The starting design is a 94-residue minibinder that lays two helices against an acyl carrier protein from Burkholderiaceae. Structures and outcomes alike are computed, so they reflect a model's picture of the interface and have not been measured.

Target sequence: MEDHVNVFDALAGLIPQIAAIEIAEASLTRDTMLTGDLMLDSISLLSLMALTEERFGISFAEHTEEVADLATVGDAVDLVETLLAVKV

Starting binder sequence: DERREARRKRLREFKLALRFLKRMIKKLRKAGPGGNKKAARTLFRFVQIFARSFERFLDELGDDLDEEVEDLKEAVDELVESVEELYEEYFAEA

In silico complex, binder last:
């Protein structure tokens, strides 16, 4: 249990730091829309990406098109999991 | 007050976004012009969006900018120059 990072839970902890409105961490789901539900604009999304790289020790540099296409919290989770794929 | 706090929050967002973009530029410049051209093109677009948003933010603050904002403005100017150098490395004709 402790040797696995729950990516959703970690991202759910980062998102309130960026969101323009007060968001209960427990209300987030994979289907939550980054722009439509959380009201994140382009700058807020880039800020979230910075925190995400630092939290997981990953780099989005080769995946900028995938970052541009993120729509939901679940999309972000999936991208992070892809980048962590060599870790179990 | 609440307006000051909203301004501080937005400044933090710009600083985080700047940190992200600088890291991406550094990574792609290290990979060199034989690297991922699609990633470089998209990064250039991110920096253009960032710079336009930052200019709008400066306009909202007016002419009396404190040292923190002036330092950030200088860092943003350096970011734009760096991504233009990256773009020239990746896409200029030999």
């Amino acid at each position: 249990m402790e040797d696995h990072v729950n990516v959703f839970d970690a991202l759910a902890g980062l998102i309130p730091q960026i969101a323009a409105i007060e968001i209960a961490e427990a209300s987030l789901t994979r289907d939550t829309m980054l722009t439509g539900d959380l009201m994140l604009d382009s700058i807020s999304l880039l800020s979230l990406m910075a925190l995400t790289e630092e939290r997981f020790g990953i780099s989005f540099a080769e995946h900028t098109e995938e970052v541009a296409d993120l729509a939901t919290v679940g999309d972000a989770v999936d991208l992070v999991e892809t980048l962590l794929a060599v870790k179990v | 007050d609440e307006r000051r706090e909203a301004r501080r929050k937005r400044l933090r967002e710009f600083k985080l976004a700047l940190r992200f973009l600088k890291r991406m530029i550094k990574k792609l410049r290290k990979a060199g012009p034989g690297g991922n051209k699609k990633a470089a093109r998209t990064l250039f677009r991110f920096v253009q969006i960032f710079a336009r948003s930052f200019e709008r933010f400066l306009d909202e603050l007016g002419d009396d900018l404190d040292e923190e904002v002036e330092d950030l403005k200088e860092a943003v100017d350096e970011l734009v120059e760096s991504v233009e150098e990256l773009y020239e490395e990746y896409f200029a004709e030999a």

The binder's first helix runs across target S44, L46 and S47, sets F20 against target M49 and F60, and reaches the acidic target residues E53 and E54 with R19 and R23. Its second helix places F46 against target L46, T64, V67 and A68, and F50 against target I43. Every mutation is in the binder, and each trial is compared with the reference, the best design so far.

## Trial 1

Does R23K raise predicted binding? It doesn't; it lowers it. Binder R23 forms salt bridges with target E53 and E54, packs against E54 and hydrogen-bonds to the backbone of target A50. Lysine keeps only the E53 bridge. The charge is unchanged, so the loss probably reflects arginine's broader head, which can serve several partners at once. The starting design remains the reference.

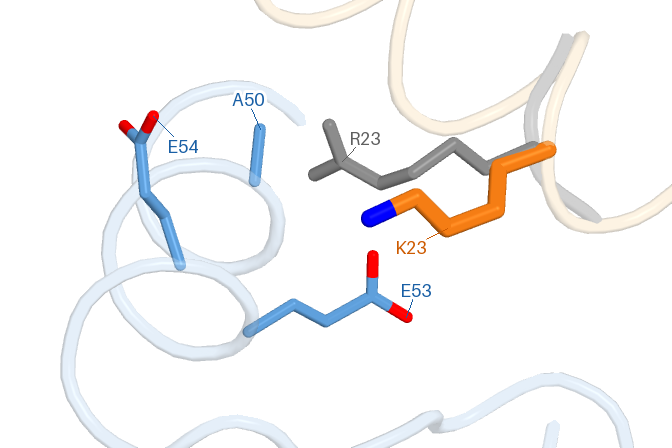
R23K near target A50, E53 and E54, with the old side chain gray, the new one orange and target residues blue, as in every close-up. These views use one predicted model apiece and draw its polar contacts as dashes; only those that persist from model to model count as bonds in the text.

## Trial 2

Would the E13N variant be expected to bind more weakly than the reference, or more strongly? More strongly. Asparagine keeps glutamate's hydrogen bonds to target S44 and S47, adds one to the backbone of target I18, and packs against I18 and S47. Binder K9 also gains contacts with target P16, I18 and A19, although binder R10 loses its salt bridge to target D41. A short, neutral amide seems to fit here better than an acid, perhaps because it can donate a hydrogen bond to backbone oxygen. E13N is carried forward.

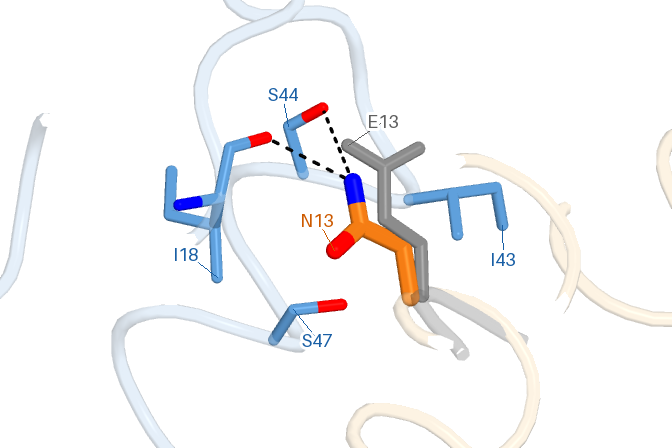
E13N with target I18, I43, S44 and S47.

## Trial 3

Which way does predicted affinity move with F46W? Nowhere; it stays put. Tryptophan lies against the same target residues as phenylalanine: L46, T64, V67 and A68. This largely nonpolar patch apparently accepts either ring without rewarding the extra size. The mutation is set aside.

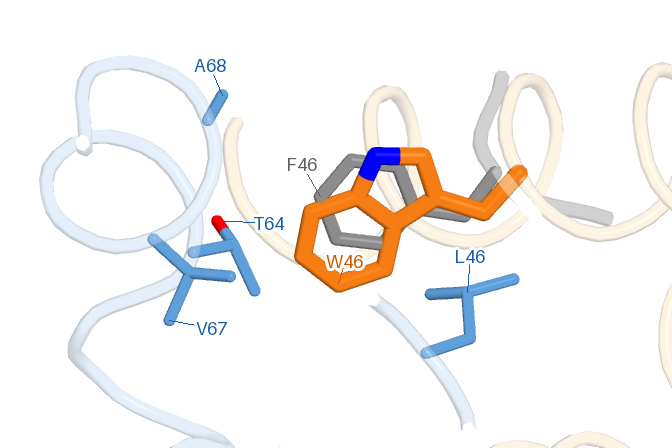
F46W with target L46, T64, V67 and A68.

## Trial 4

Does M24F improve modelled binding? No, it weakens it. Both side chains touch target A61 and T64, but other contacts disappear: binder L21 with target L46, binder K27 with target S59, and the backbone hydrogen bond from binder A39 to target T64. The rigid ring may disturb a fit that flexible methionine allows, so M24 stays.

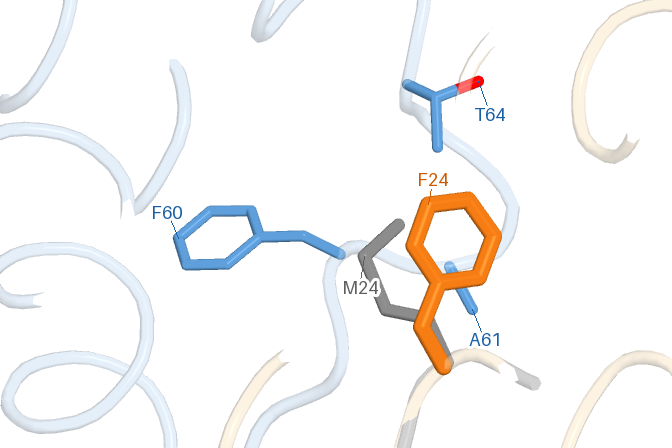
M24F with target F60, A61 and T64.

## Trial 5

Is A17L + K27E + A31K + F50S predicted to bind more weakly or more strongly? Far more weakly. Binder L17 adds target I43 to alanine's contact with target L46, while binder S50 all but loses phenylalanine's hold on I43. Binder E27 hydrogen-bonds to target S59, and binder K31 reaches target E62. Crowding at position 17, lost nonpolar cover at 50 and added negative charge near an acidic surface are all plausible causes, but the trial cannot separate them. None is kept.

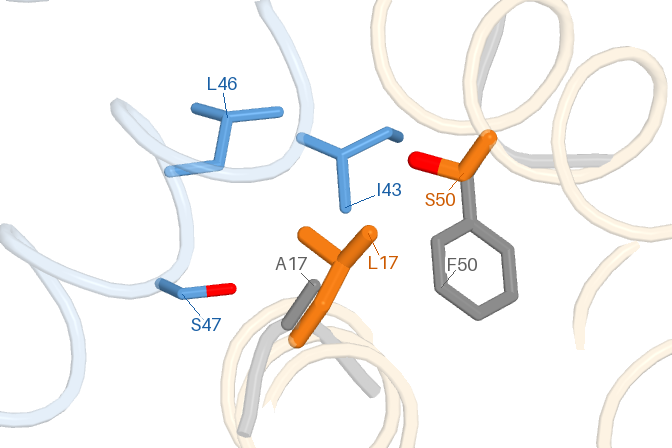
A17L and F50S with target I43, L46 and S47.

## Trial 6

Where does A31S take the computed affinity? It stays about level. Alanine and serine both only graze target E62, and the new hydroxyl finds no steady partner, as might be expected at the rim of an interface. The reference is unchanged.

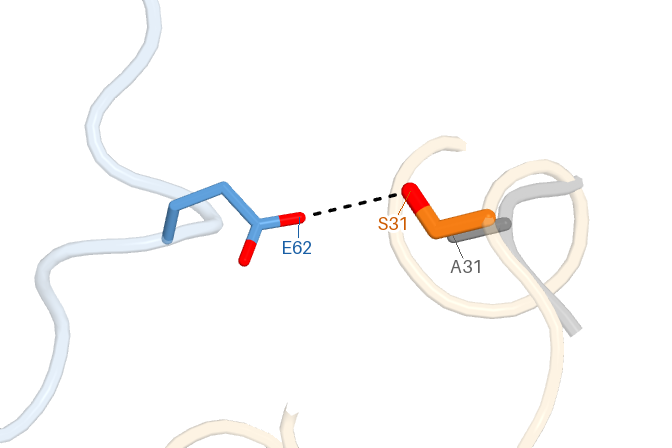
A31S beside target E62.

## Trial 7

Does E2R + K27S + N36S + T42I strengthen predicted binding? It doesn't; binding falls. Binder I42 extends threonine's contact with target T64 to E65 and A68. However, binder S36 loses asparagine's hydrogen bond to target E62, binder S27 no longer reaches target S59, and binder R23 loses its hydrogen bond to target A50 and its packing on E54. Position 2 stays out of steady contact. No single mutation can be blamed, and the set is dropped.

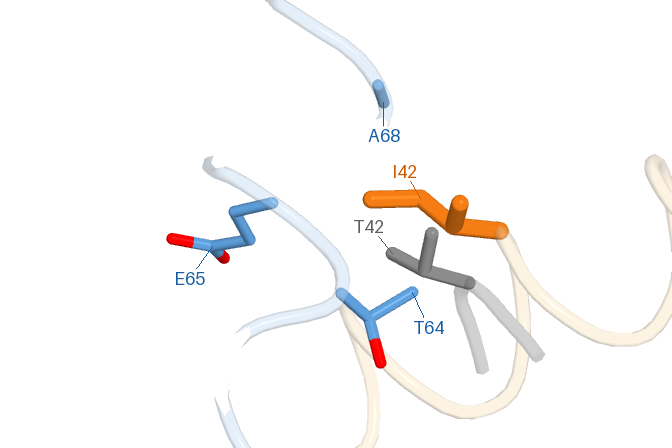
T42I with target T64, E65 and A68.

## Trial 8

Would K27A be expected to weaken binding or strengthen it? Probably neither; the two designs are roughly equal. Binder K27 rests against target S59 and A61, whereas alanine only brushes A61. Those contacts seem to contribute little. With no gain from the change, K27 remains.

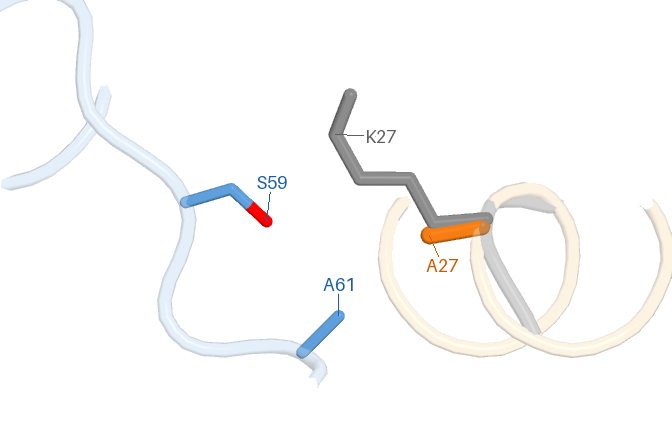
K27A with target S59 and A61.

## Trial 9

In which direction does predicted affinity move with L16N + F20L + A39G + F46W? Upward. Binder N16 gives up leucine's contact with target L51 but hydrogen-bonds to target S47, as does the side chain of binder N13. Binder L20 keeps target M49 and F60 from phenylalanine's wider footprint. Binder G39 loses the backbone hydrogen bond to target T64, and binder W46 now also reaches target S42.

Amides suit a serine hydroxyl, and a smaller residue at 20 may let the helix settle differently, but neither is tested alone. F46W made no difference by itself in trial 3, so the credit belongs to the combination. All four mutations enter the reference.

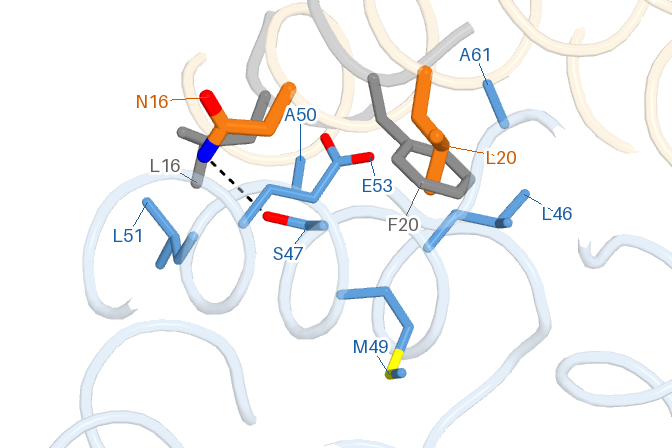
F20L and L16N with target L46, S47, M49, A50, L51, E53 and A61.

## Trial 10

Does F14I + A17W + R19D + L20A raise modelled binding? It doesn't; it lowers it sharply. The variant has no reliably predicted position on the target, so its contacts cannot be read. In the reference, binder F14 and A17 touch target I43, A17 also touches target L46, binder R19 pairs with target E54, and binder L20 covers target M49 and F60. Tryptophan may not fit where alanine sat, aspartate could repel E54, and alanine at 20 could leave a gap. The set is discarded.

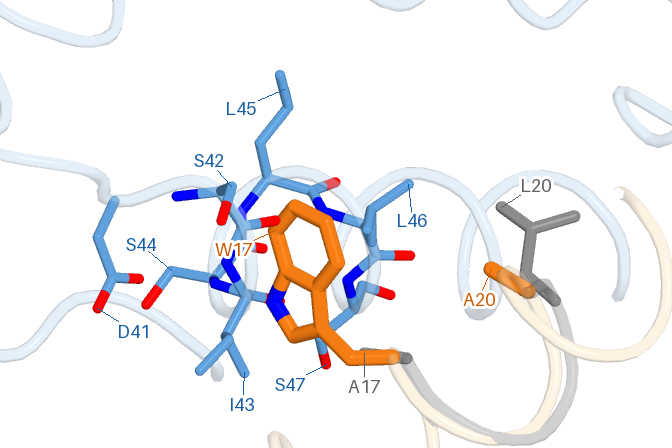
A17W and L20A near target D41 through S47, with the variant laid onto the reference's pose.

## Trial 11

Would R23K + K27A + P33G + N36S bind more weakly or more strongly in the model? Neither; it is roughly equal. Binder K23 keeps the salt bridge to target E53 and trades a hydrogen bond to target S59 for contact with A61. Binder A27 loses lysine's bridge to target E62, binder S36 hydrogen-bonds to target E65, and position 33 has no steady contact.

Unlike in trial 1, R23 in this reference has no bonds to target A50 or E54 to lose. That may explain why lysine is tolerated, though the other mutations could be compensating. The reference stands.

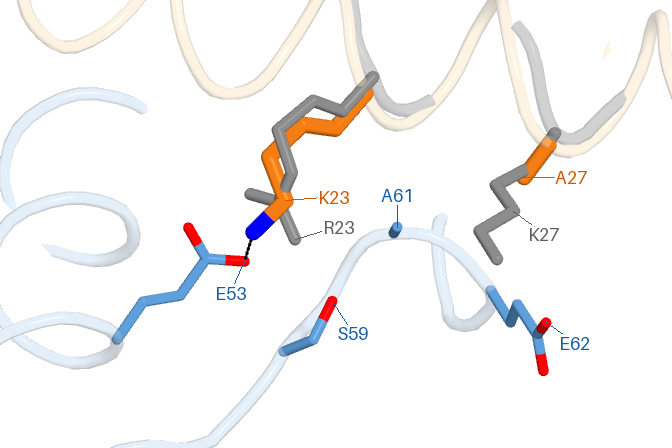
R23K and K27A with target E53, S59, A61 and E62.

## Trial 12

Which way does G39N shift expected affinity? It doesn't shift appreciably. Glycine hardly meets the target, while asparagine hydrogen-bonds to the backbone of target E62 and to both backbone and side chain of target T64. Meanwhile, binder K9 loses contact with target Q17 and I18, and binder A17 with target I43. Gains at one end may be offset at the other. G39 stays.

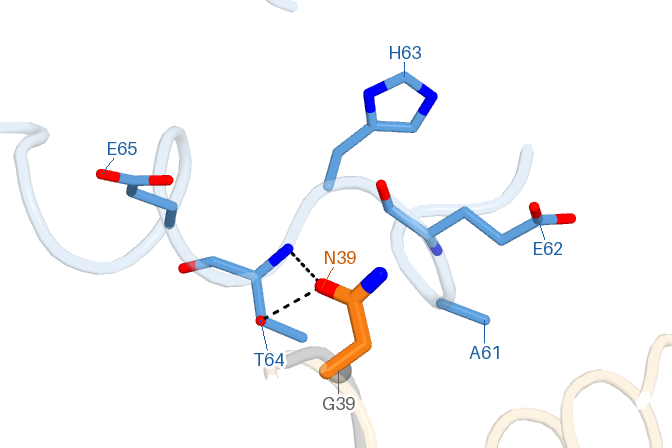
G39N near target A61 through E65, with the old binder laid onto the new pose.

## Trial 13

Does N36S alone raise predicted binding? It doesn't; binding is flat. Serine in this binder loop hydrogen-bonds to target E65, which asparagine only skims. A bond at the edge probably competes with water and earns little. The mutation is not kept.

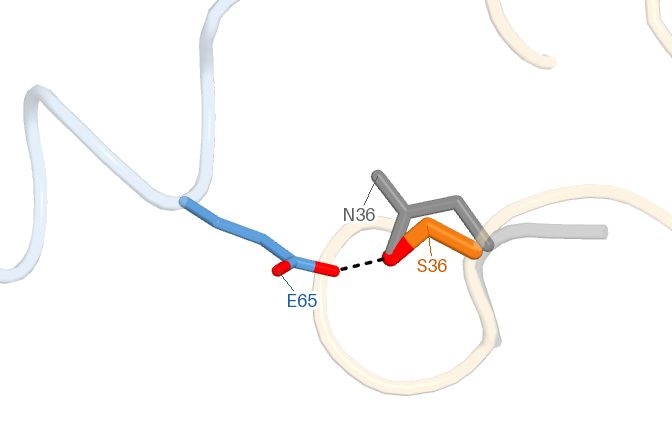
N36S beside target E65.

## Trial 14

Is the I49D variant expected to be a weaker binder or a stronger one? Most likely neither. Isoleucine and aspartate both make only glancing contact with target S42 and I43, so the new charge presumably remains exposed to water. I49 is retained.

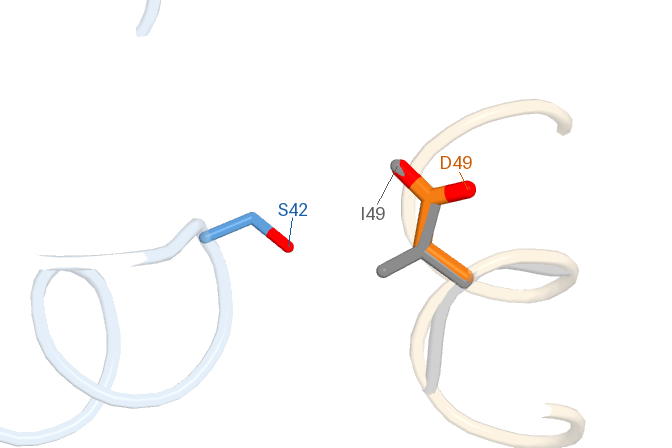
I49D beside target S42.

## Trial 15

Where does computed affinity go with T42I alone? It holds steady. As in trial 7, isoleucine adds target E65 and A68 to threonine's contact with T64, yet the wider footprint brings no clear benefit. Neither T42I nor N36S costs anything alone here, so the drop in trial 7 may stem from its other mutations, the combination or the earlier reference. T42 stays.

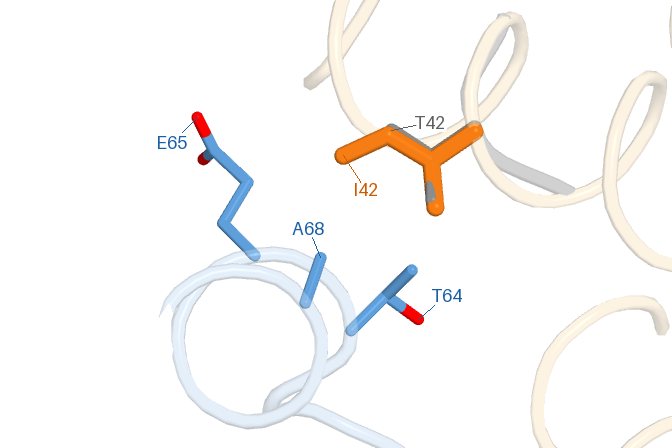
T42I alongside target T64, E65 and A68.

## Trial 16

Does F50L improve predicted binding? No, it is about the same. Leucine sits against target I43 just as phenylalanine does. Together with the poor showing of the set containing F50S, this suggests that nonpolar bulk may matter here while an aromatic ring is optional. The reference keeps F50.

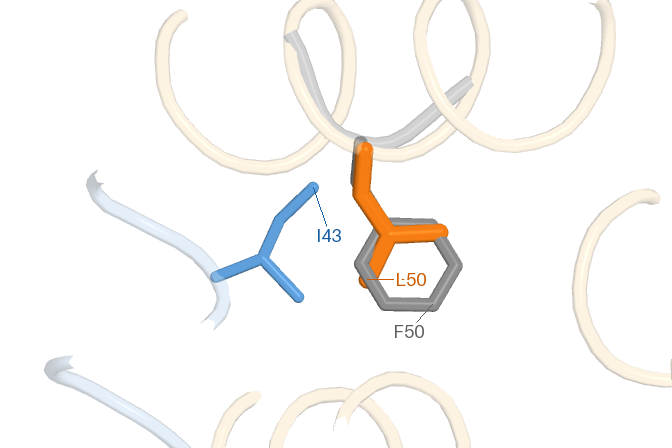
F50L against target I43.

## Trial 17

Would K27A be expected to bind more weakly or more strongly than the current reference? Probably neither. Binder K27 now forms a salt bridge with target E62 and packs against A61 and E62, while alanine scarcely reaches either. Even this bridge appears dispensable, in line with trials 8 and 11. The reference is unchanged.

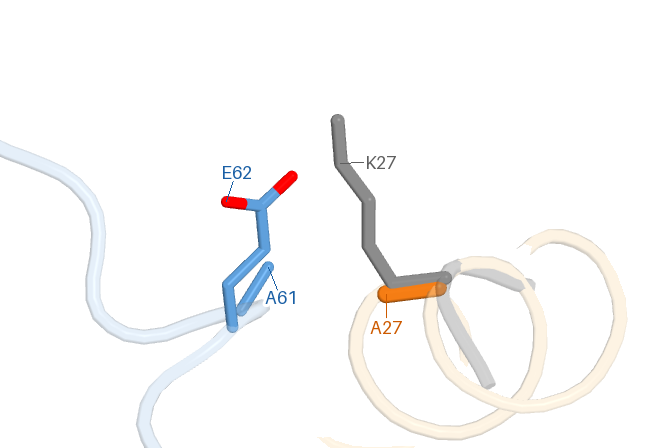
K27A with target A61 and E62.

## The resulting design

The best design is the one from trial 9, carrying E13N + L16N + F20L + A39G + F46W. It is predicted to bind better than the starting design, and its interface is modelled with confidence.

Final binder sequence: DERREARRKRLRNFKNALRLLKRMIKKLRKAGPGGNKKGARTLFRWVQIFARSFERFLDELGDDLDEEVEDLKEAVDELVESVEELYEEYFAEA

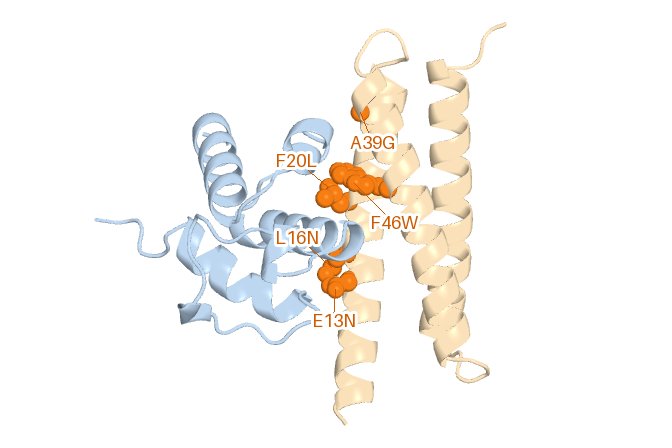
The whole final complex, with the target pale blue, the binder pale orange and side chains that differ from the start as orange spheres.

## What this target wants

The predictions favor a nonpolar center flanked by polar partners. Binder positions 14, 17, 20, 21, 24, 46 and 50 cover target I43, L46, M49, F60, T64, V67 and A68. The favored design has alanine at 17, leucine at 20 and flexible methionine at 24. Either phenylalanine or tryptophan can serve at 46, and either phenylalanine or leucine at 50.

On one flank, the predictions favor neutral amides near target I18 and S47. Asparagine at binder position 13 is the only mutation that helps by itself, while asparagine at 16 has support only within a combination. On the other flank, they favor positive charge at binder 19 and 23 facing target E54 and E53, with arginine the safer choice at 23. Binder positions 27, 31, 36, 39, 42 and 49 tolerate the single mutations tried, and extra contacts there bring no clear predicted gain.

The predictions disfavor phenylalanine at binder 24. With less certainty, because these were tried only in groups, they also argue against bulk at 17, very small side chains at 20 or 50, and acidic residues facing the target's glutamates.